# Substitutions in a minibinder against a bacterial ABM domain protein

The target is a bacterial ABM domain-containing protein, and the sequence shown may be one domain of it. The site spans a set of strands and the helices and loops around them, mixing aromatic and aliphatic side chains with polar and charged ones.

Target sequence: MTVFTKTPDQTFFDKHPYAQTPEPPYYAVIFSNQNSGLDPDDYGVTATAMEELAATQDGYLGIESTRNSEGYAITVSYWRDLDAIKNWKQNVDHTVARNKGRDTWYQSYYLRVAKVEKAYCFEQD

The binder has 65 residues in three helices and starts as: MSEEMRKLILETLEEIKEEAEKSKNPNYKRMVIQTASKIQELANKGATQSQLQPLLDLLMIIILS

Computed backbone of the complex, before any changes:
């Protein structure tokens, strides 16, 4: 077993489902949420859609998501800078979107915005 | 997923898109409409709620951030 840290390369990203983020700094929006339980056998389809959306989304760097059988999830999206996040909130009435999303899909959620200042990877040999 | 849940998802996304169309913020409008439209496309092609949920999370991140 090799115990060291390094900067990920494309070979590392090709083997793992991690978002292919650039060298820091960048920002993460951490969206912890609870919904009703979902069938855990559903896989794969949304990854292609995320890649297609990423090609058209200025400032979007990727996403990682996992949800357990009880419906608890952590979804983290990655963004080049804080202004990319803020720009879509200015002068926007979100009332319908916020209320409908909240009431239709979630029992609860907790959203946090963080700056990523350091990143490194590790892989067993 | 049930046909009733599929209909609810599609209708809710349409309401969200209608609100976003009124926005004077072109980045918000584009991001919401593109993401919501992709979710609707996948739902119409038979994606389950589990397969759609990461995209629904992304849409909510855009709306809430």
């Amino acid at each position: 077993m090799t115990v060291f840290t390094k900067t990920p390369d494309q070979t590392f990203f090709d083997k793992h489902p991690y978002a292919q983020t650039p060298e820091p700094p960048y920002y993460a929006v951490i969206f912890s949420n609870q919904n009703s339980g979902l069938d855990p056998d559903d896989y794969g389809v949304t990854a292609t859609a995320m890649e297609e959306l990423a090609a058209t989304q200025d400032g979007y760097l990727g996403i990682e998501s996992t949800r357990n059988s009880e419906g608890y999830a952590i979804t983290v999206s990655y963004w080049r800078d804080l202004d990319a996040i803020k720009n879509w909130k200015q002068n926007v009435d979100h009332t319908v979107a916020r209320n409908k999303g909240r009431d239709t899909w979630y029992q609860s959620y907790y959203l946090r915005v963080a700056k990523v200042e350091k990143a490194y990877c590790f892989e067993q040999d | 997923m049930s046909e009733e849940m599929r209909k609810l998802i599609l209708e809710t996304l349409e309401e969200i898109k209608e609100e976003a169309e009124k926005s004077k913020n072109p980045n918000y409008k584009r991001m919401v409409i593109q993401t919501a439209s992709k979710i609707q496309e996948l739902a119409n092609k038979g994606a389950t709620q589990s397969q759609l949920q990461p995209l629904l999370d992304l849409l909510m991140i855009i709306i809430l951030s």

Each substitution's effect is inferred from a prediction, so structures and outcomes alike are computed, not measured. Substitutions are always in the binder, and each design is compared with its parent, the best design so far.

## Q53M

Q: What happens when Gln53 in the binder's third helix becomes methionine?

A: Q53M scores above the parent and is kept. Glutamine hydrogen-bonds to target Asn35 and touches Leu38 and Arg67, whereas methionine lies against target Arg67 and Tyr106. A flexible nonpolar chain may suit the aromatic ring and arginine stem better than an amide does.

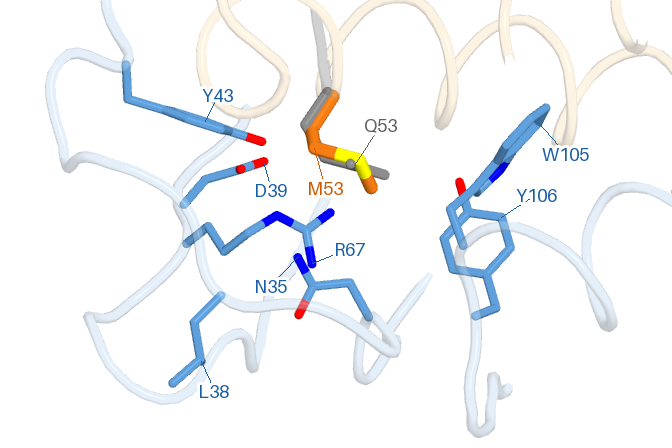
Q53M, with the old side chain gray, the new one orange, and target residues including Asn35, Arg67 and Tyr106 blue. Here and below, any dashes link polar atoms that lie close in one sampled model; the text follows the consensus of the predictions, so the two can differ.

## E15D and N27E

Q: What follows from shortening an acid in helix 1 and adding one to helix 2?

A: E15D with N27E scores about level with the parent, which stays. Binder Asp15 preserves the salt bridge to target Lys100, while Glu27 brings a like charge near target Asp58. Neither adds an attractive charge pair.

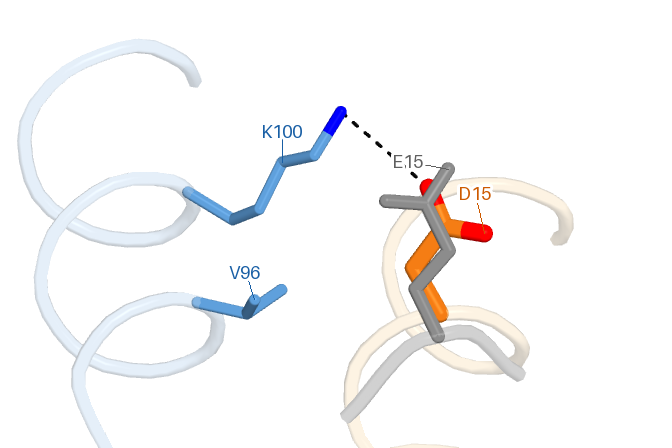
E15D beside target Val96 and Lys100.

## D57F and L64F

Q: How do two phenylalanines fare in helix 3?

A: D57F with L64F scores far below the parent, and the binder cannot be placed reliably. In the parent, Asp57 hydrogen-bonds to target Asn33, Thr75 and Tyr106 and pairs with Arg67, while binder Leu64 nestles among target Phe31, Arg98, Tyr109 and Leu111. Losing the polar network is a likely cause, though crowding at position 64 could contribute.

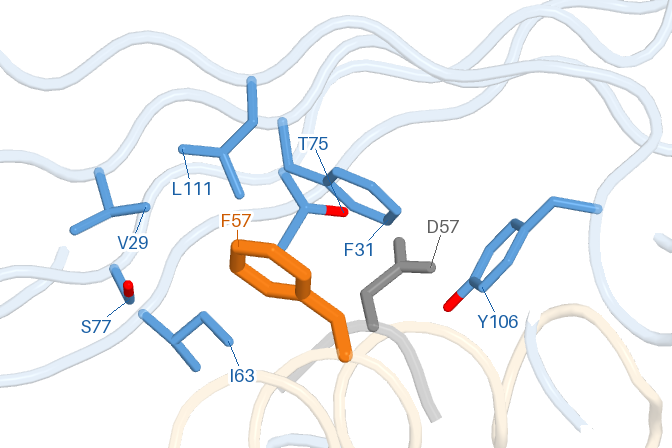
D57F among target Phe31, Thr75 and Tyr106.

## L56I

Q: Does moving the side-chain branch at binder position 56 matter?

A: L56I scores above the parent and carries forward. Both isomers rest against target Trp105, though a backbone hydrogen bond to Tyr106 disappears. In helix 1, binder Thr12, Leu13 and Glu15 gain packing with target Thr104, Trp105 and Lys100 respectively, so the new shape in helix 3 may help its neighbor settle.

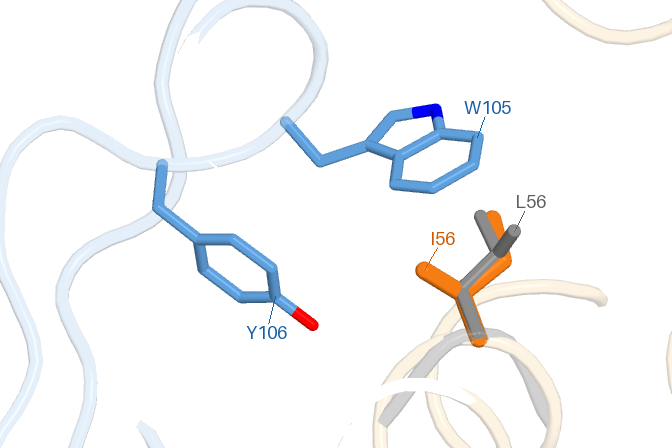
L56I next to target Trp105 and Tyr106.

## I9T, T48S and M53R

Q: What if helix 1, a loop and helix 3 each receive a more polar residue?

A: I9T, T48S and M53R together score about the same as the parent and are not kept. Binder Thr9 gains a hydrogen bond to target Trp105, and Ser48 retains one to target Asp42. Binder Arg53 bonds to the Trp105 backbone but sits near the target's positive Arg67, so repulsion may offset the gains.

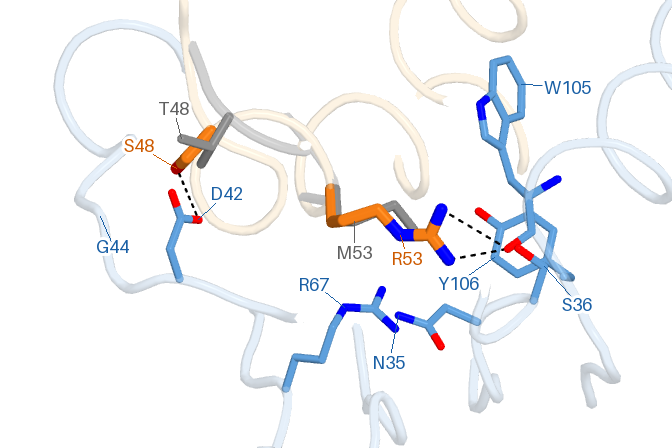
M53R and T48S with target Asp42, Arg67 and Trp105.

## M5R and I63M

Q: How does the design respond to arginine early in helix 1 and methionine late in helix 3?

A: M5R with I63M scores below the parent and is set aside. Binder Met5 has no stable partner, whereas Arg5 hydrogen-bonds to the backbone of target Ser36 and Thr104. Binder Met63 keeps target Ala97 and Arg98 but loses His94, and binder Glu19 loses bonds to the target backbone nearby. These losses may outweigh the new bonds.

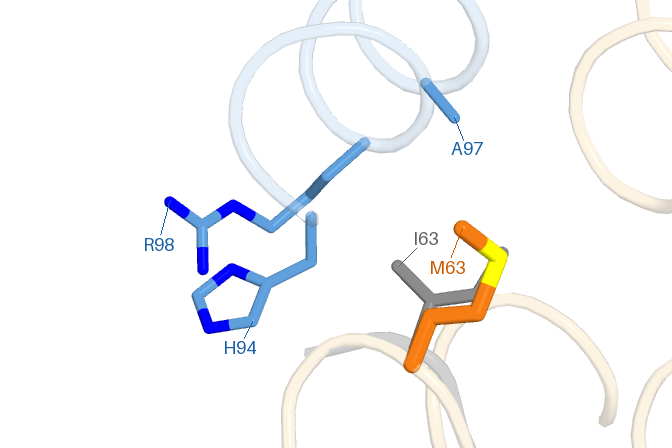
I63M near target His94, Ala97 and Arg98.

## M5R, L58K and I63M

Q: What happens when lysine at position 58 in helix 3 joins that pair?

A: M5R, L58K and I63M score above the parent, and all three are kept. Binder Arg5 bonds to the backbone of target Gly37 and Thr104, binder Ser2 gains bonds to target Asp39, and Met63 touches only target Arg98.

L58K alone separates this design from the previous one, so it accounts for the turnaround in this setting. Its contacts do not explain why, since lysine meets target Tyr60 and Ile63 just as leucine does.

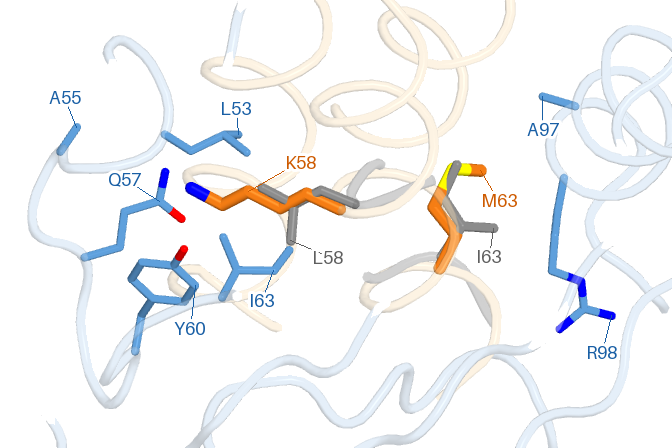
L58K and I63M with target Tyr60, Ile63 and Arg98.

## R5K, Q49M and S50R

Q: What comes of lysine at position 5 plus two substitutions at the start of helix 3?

A: R5K, Q49M and S50R score far below the parent. Binder Lys5 trades arginine's backbone partners for a salt bridge to target Asp39, and Met49 loses target Ser36, Leu38 and Trp105. Binder Arg50 abandons serine's bonds to target Asp42 for the backbone of Arg67 and Asn68. The fit along this target loop appears disrupted, but no single substitution can be blamed.

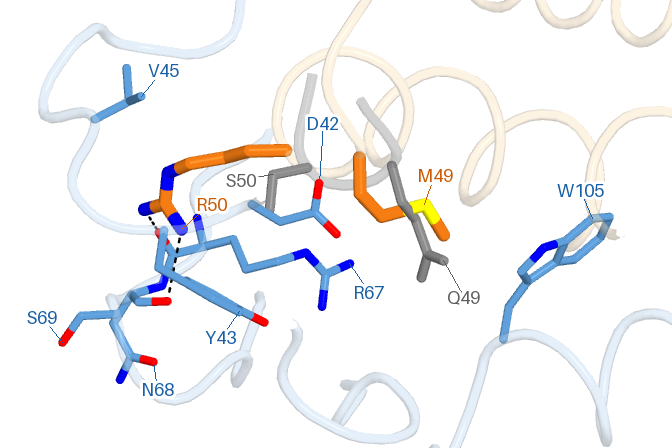
S50R and Q49M around target Asp42, Arg67, Asn68 and Trp105.

## R5M, M63I and S65L

Q: What if positions 5 and 63 revert and the binder ends in leucine?

A: The design with R5M, M63I and S65L scores below the parent. Binder Ile63 regains target Ala97, and Leu65 contacts target Val29 and Ile85, which serine only grazes. Binder Met5, however, loses arginine's hydrogen bonds, which may cost more than the added packing returns.

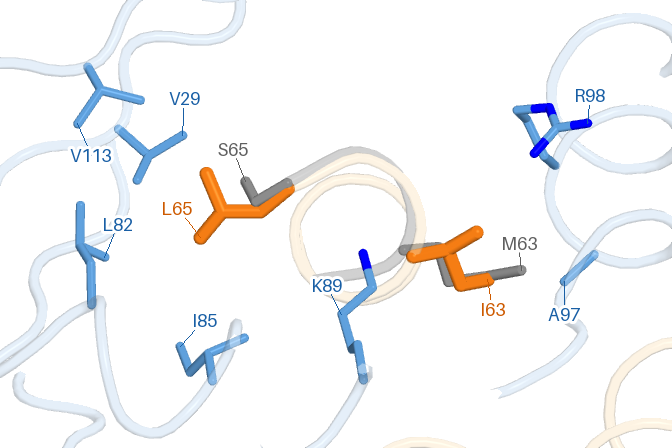
S65L and M63I with target Val29, Ile85, Ala97 and Arg98.

## L55F, D57V and K58Y

Q: How do two aromatics and a valine fare in the middle of helix 3?

A: L55F, D57V and K58Y score far below the parent, leaving no trustworthy arrangement of the complex. In the parent, Leu55 only brushes target Leu53, and Lys58 lies along target Tyr60 and Ile63. Valine cannot reproduce binder Asp57's hydrogen bonds or salt bridge, which again suggests that network matters, although the added rings could also interfere.

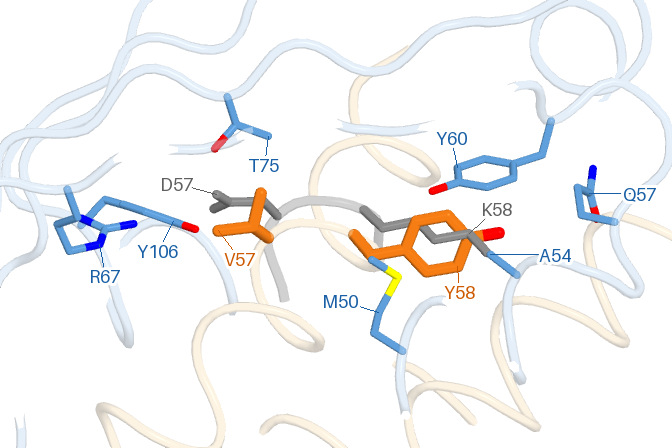
D57V and K58Y amid target Tyr60, Arg67, Thr75 and Tyr106.

## E19D and M31R

Q: What results from a shorter acid in helix 1 and a positive charge in helix 2?

A: E19D with M31R scores above the parent and replaces it. Binder Asp19 hydrogen-bonds to target His94, where glutamate bonds to the Ala97 backbone. Binder Arg31 exchanges methionine's packing against target Gln57 and Trp79 for a salt bridge to Asp58. Both find complementary polar partners, and either could drive the gain.

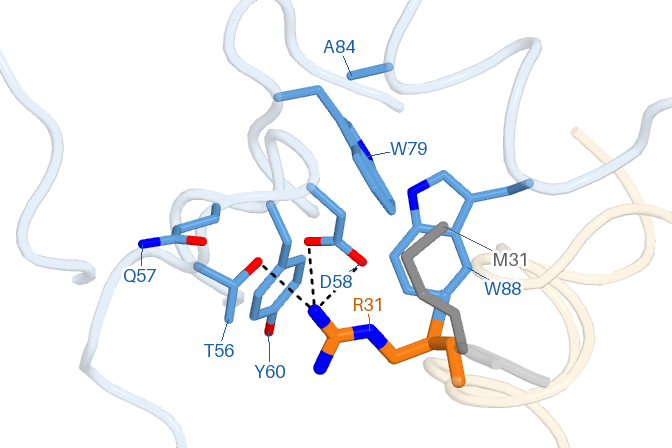
M31R near target Gln57, Asp58 and Trp79.

## R5L

Q: What does leucine do at binder position 5?

A: R5L alone scores far below the parent. Arginine hydrogen-bonds to the backbone of target Ser36, Gly37 and Thr104, while leucine merely touches Asp39. Binder Ser2 and Gln49 lose hydrogen bonds too. Arginine's long reach and multiple donors probably let it bridge two target segments, which a nonpolar side chain cannot do in the same way.

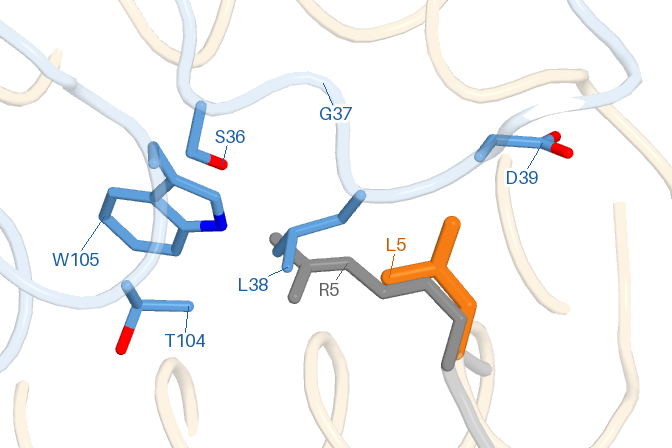
R5L beside target Ser36, Gly37, Asp39 and Thr104.

## S50N and S65W

Q: What happens when the serines at either end of helix 3 grow larger?

A: With S50N and S65W, the design scores far below the parent. Binder Asn50 loses serine's side-chain bond to the target Asp42 carboxylate and its contact with Val45. Binder Trp65 reaches target Leu82, Ile85, Lys86 and Val113, but binder Ser2 and Arg5 lose hydrogen bonds. Bulk at either end may shift the whole binder.

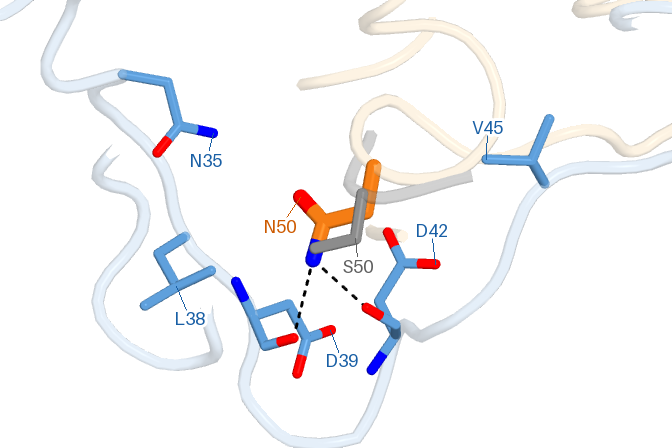
S50N with target Asp39, Asp42 and Val45.

## R5M, N27Q and K58L

Q: How does reverting positions 5 and 58 play out alongside a longer amide in helix 2?

A: R5M, N27Q and K58L score far below the parent. Binder Met5 holds no lasting contact, Gln27 only skims the target, and Leu58 still meets target Tyr60 and Ile63. The drop fits the earlier evidence for binder Arg5 and Lys58, though their shares cannot be separated here.

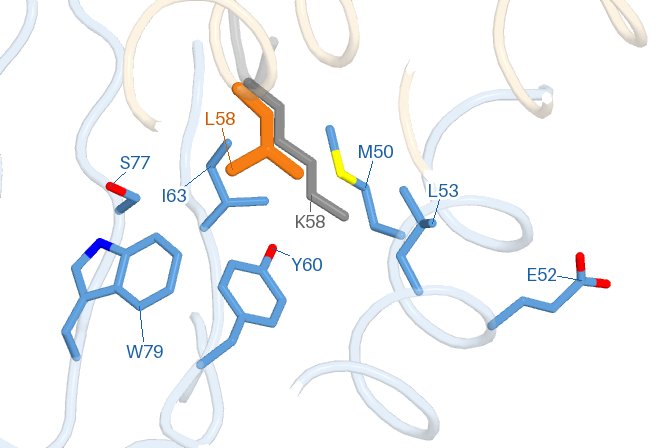
K58L against target Tyr60 and Ile63.

## K24M

Q: Does replacing a binder loop lysine with methionine make a difference?

A: K24M scores roughly even with the parent and is not adopted. Methionine rests on target Asn91, which lysine scarcely reaches. A nonpolar contact with a polar loop residue probably offers little.

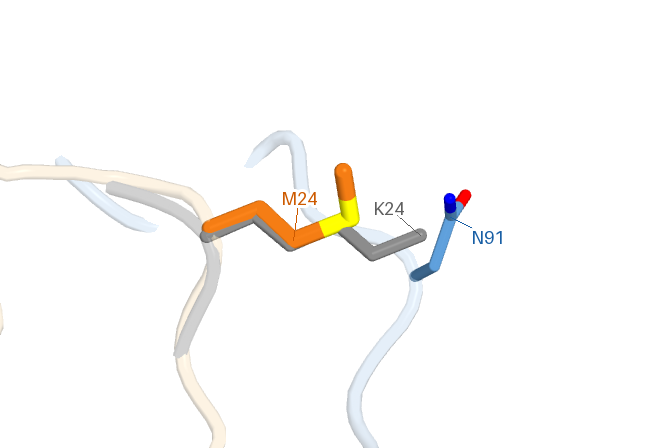
K24M next to target Asn91.

## N25T, Y28D and R30N

Q: What follows from three substitutions around the start of helix 2?

A: N25T, Y28D and R30N score far below the parent. Binder Thr25 loses target Gln90, and Asp28 touches target Trp88 in place of tyrosine's contact with His94. Both salt bridges to target Asp58 vanish, from binder positions 30 and 31. Removing a positive charge and adding a negative one plausibly suits this acidic neighborhood poorly.

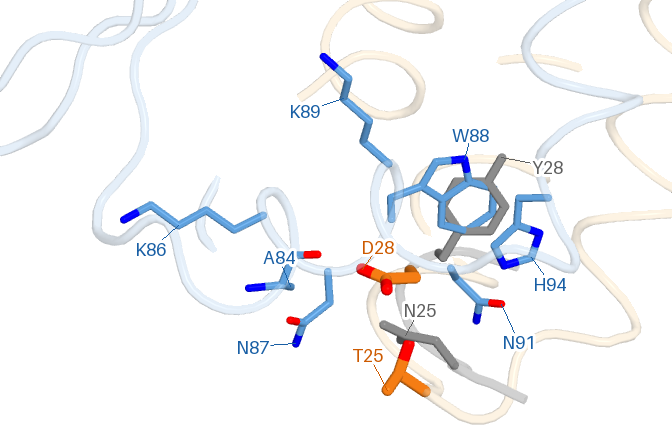
Y28D and N25T near target Trp88, Asn91 and His94.

## The resulting design

The best design comes from the E19D and M31R step and scores far above the start. It carries M5R, E19D, M31R, Q53M, L56I, L58K and I63M.

Final sequence: MSEERRKLILETLEEIKEDAEKSKNPNYKRRVIQTASKIQELANKGATQSQLMPLIDKLMIIMLS

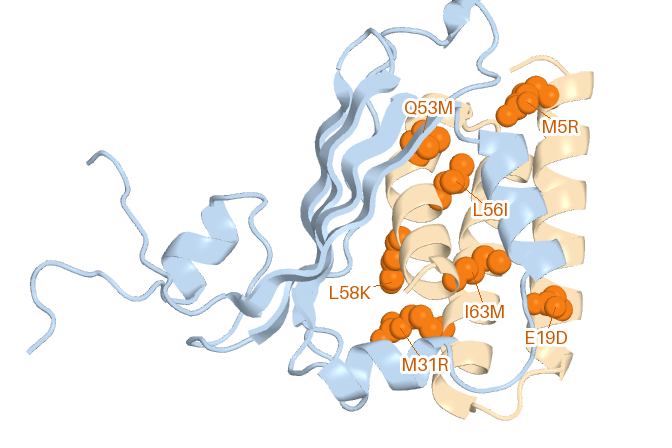
The whole final complex, with the target pale blue, the binder pale orange, and side chains that differ from the start as orange spheres.

## What this target wants from a binder

The predictions favor a third helix that sets one acid within nonpolar packing. Binder Asp57 engages target Asn33, Arg67, Thr75 and Tyr106, while binder Met60, Ile61 and Leu64 gather around target Phe31. Comparisons differing by one substitution support methionine over glutamine at binder position 53, and isoleucine at 56 and lysine at 58 over leucine.

In helix 1, they favor Arg5 donating hydrogen bonds to the target backbone, with binder Leu13 and Ile16 covering target Trp105. Evidence from grouped substitutions is less certain, but points to a small hydroxyl at binder position 50 for target Asp42, aspartate at 19 and tyrosine at 28 for target His94, and arginines at 30 and 31 for target Asp58.

To preserve predicted binding, avoid replacing binder Arg5 or making Asp57 nonpolar. Be wary of added bulk at positions 50, 64 and 65, which appears only in designs scoring below their parents, though always alongside other substitutions.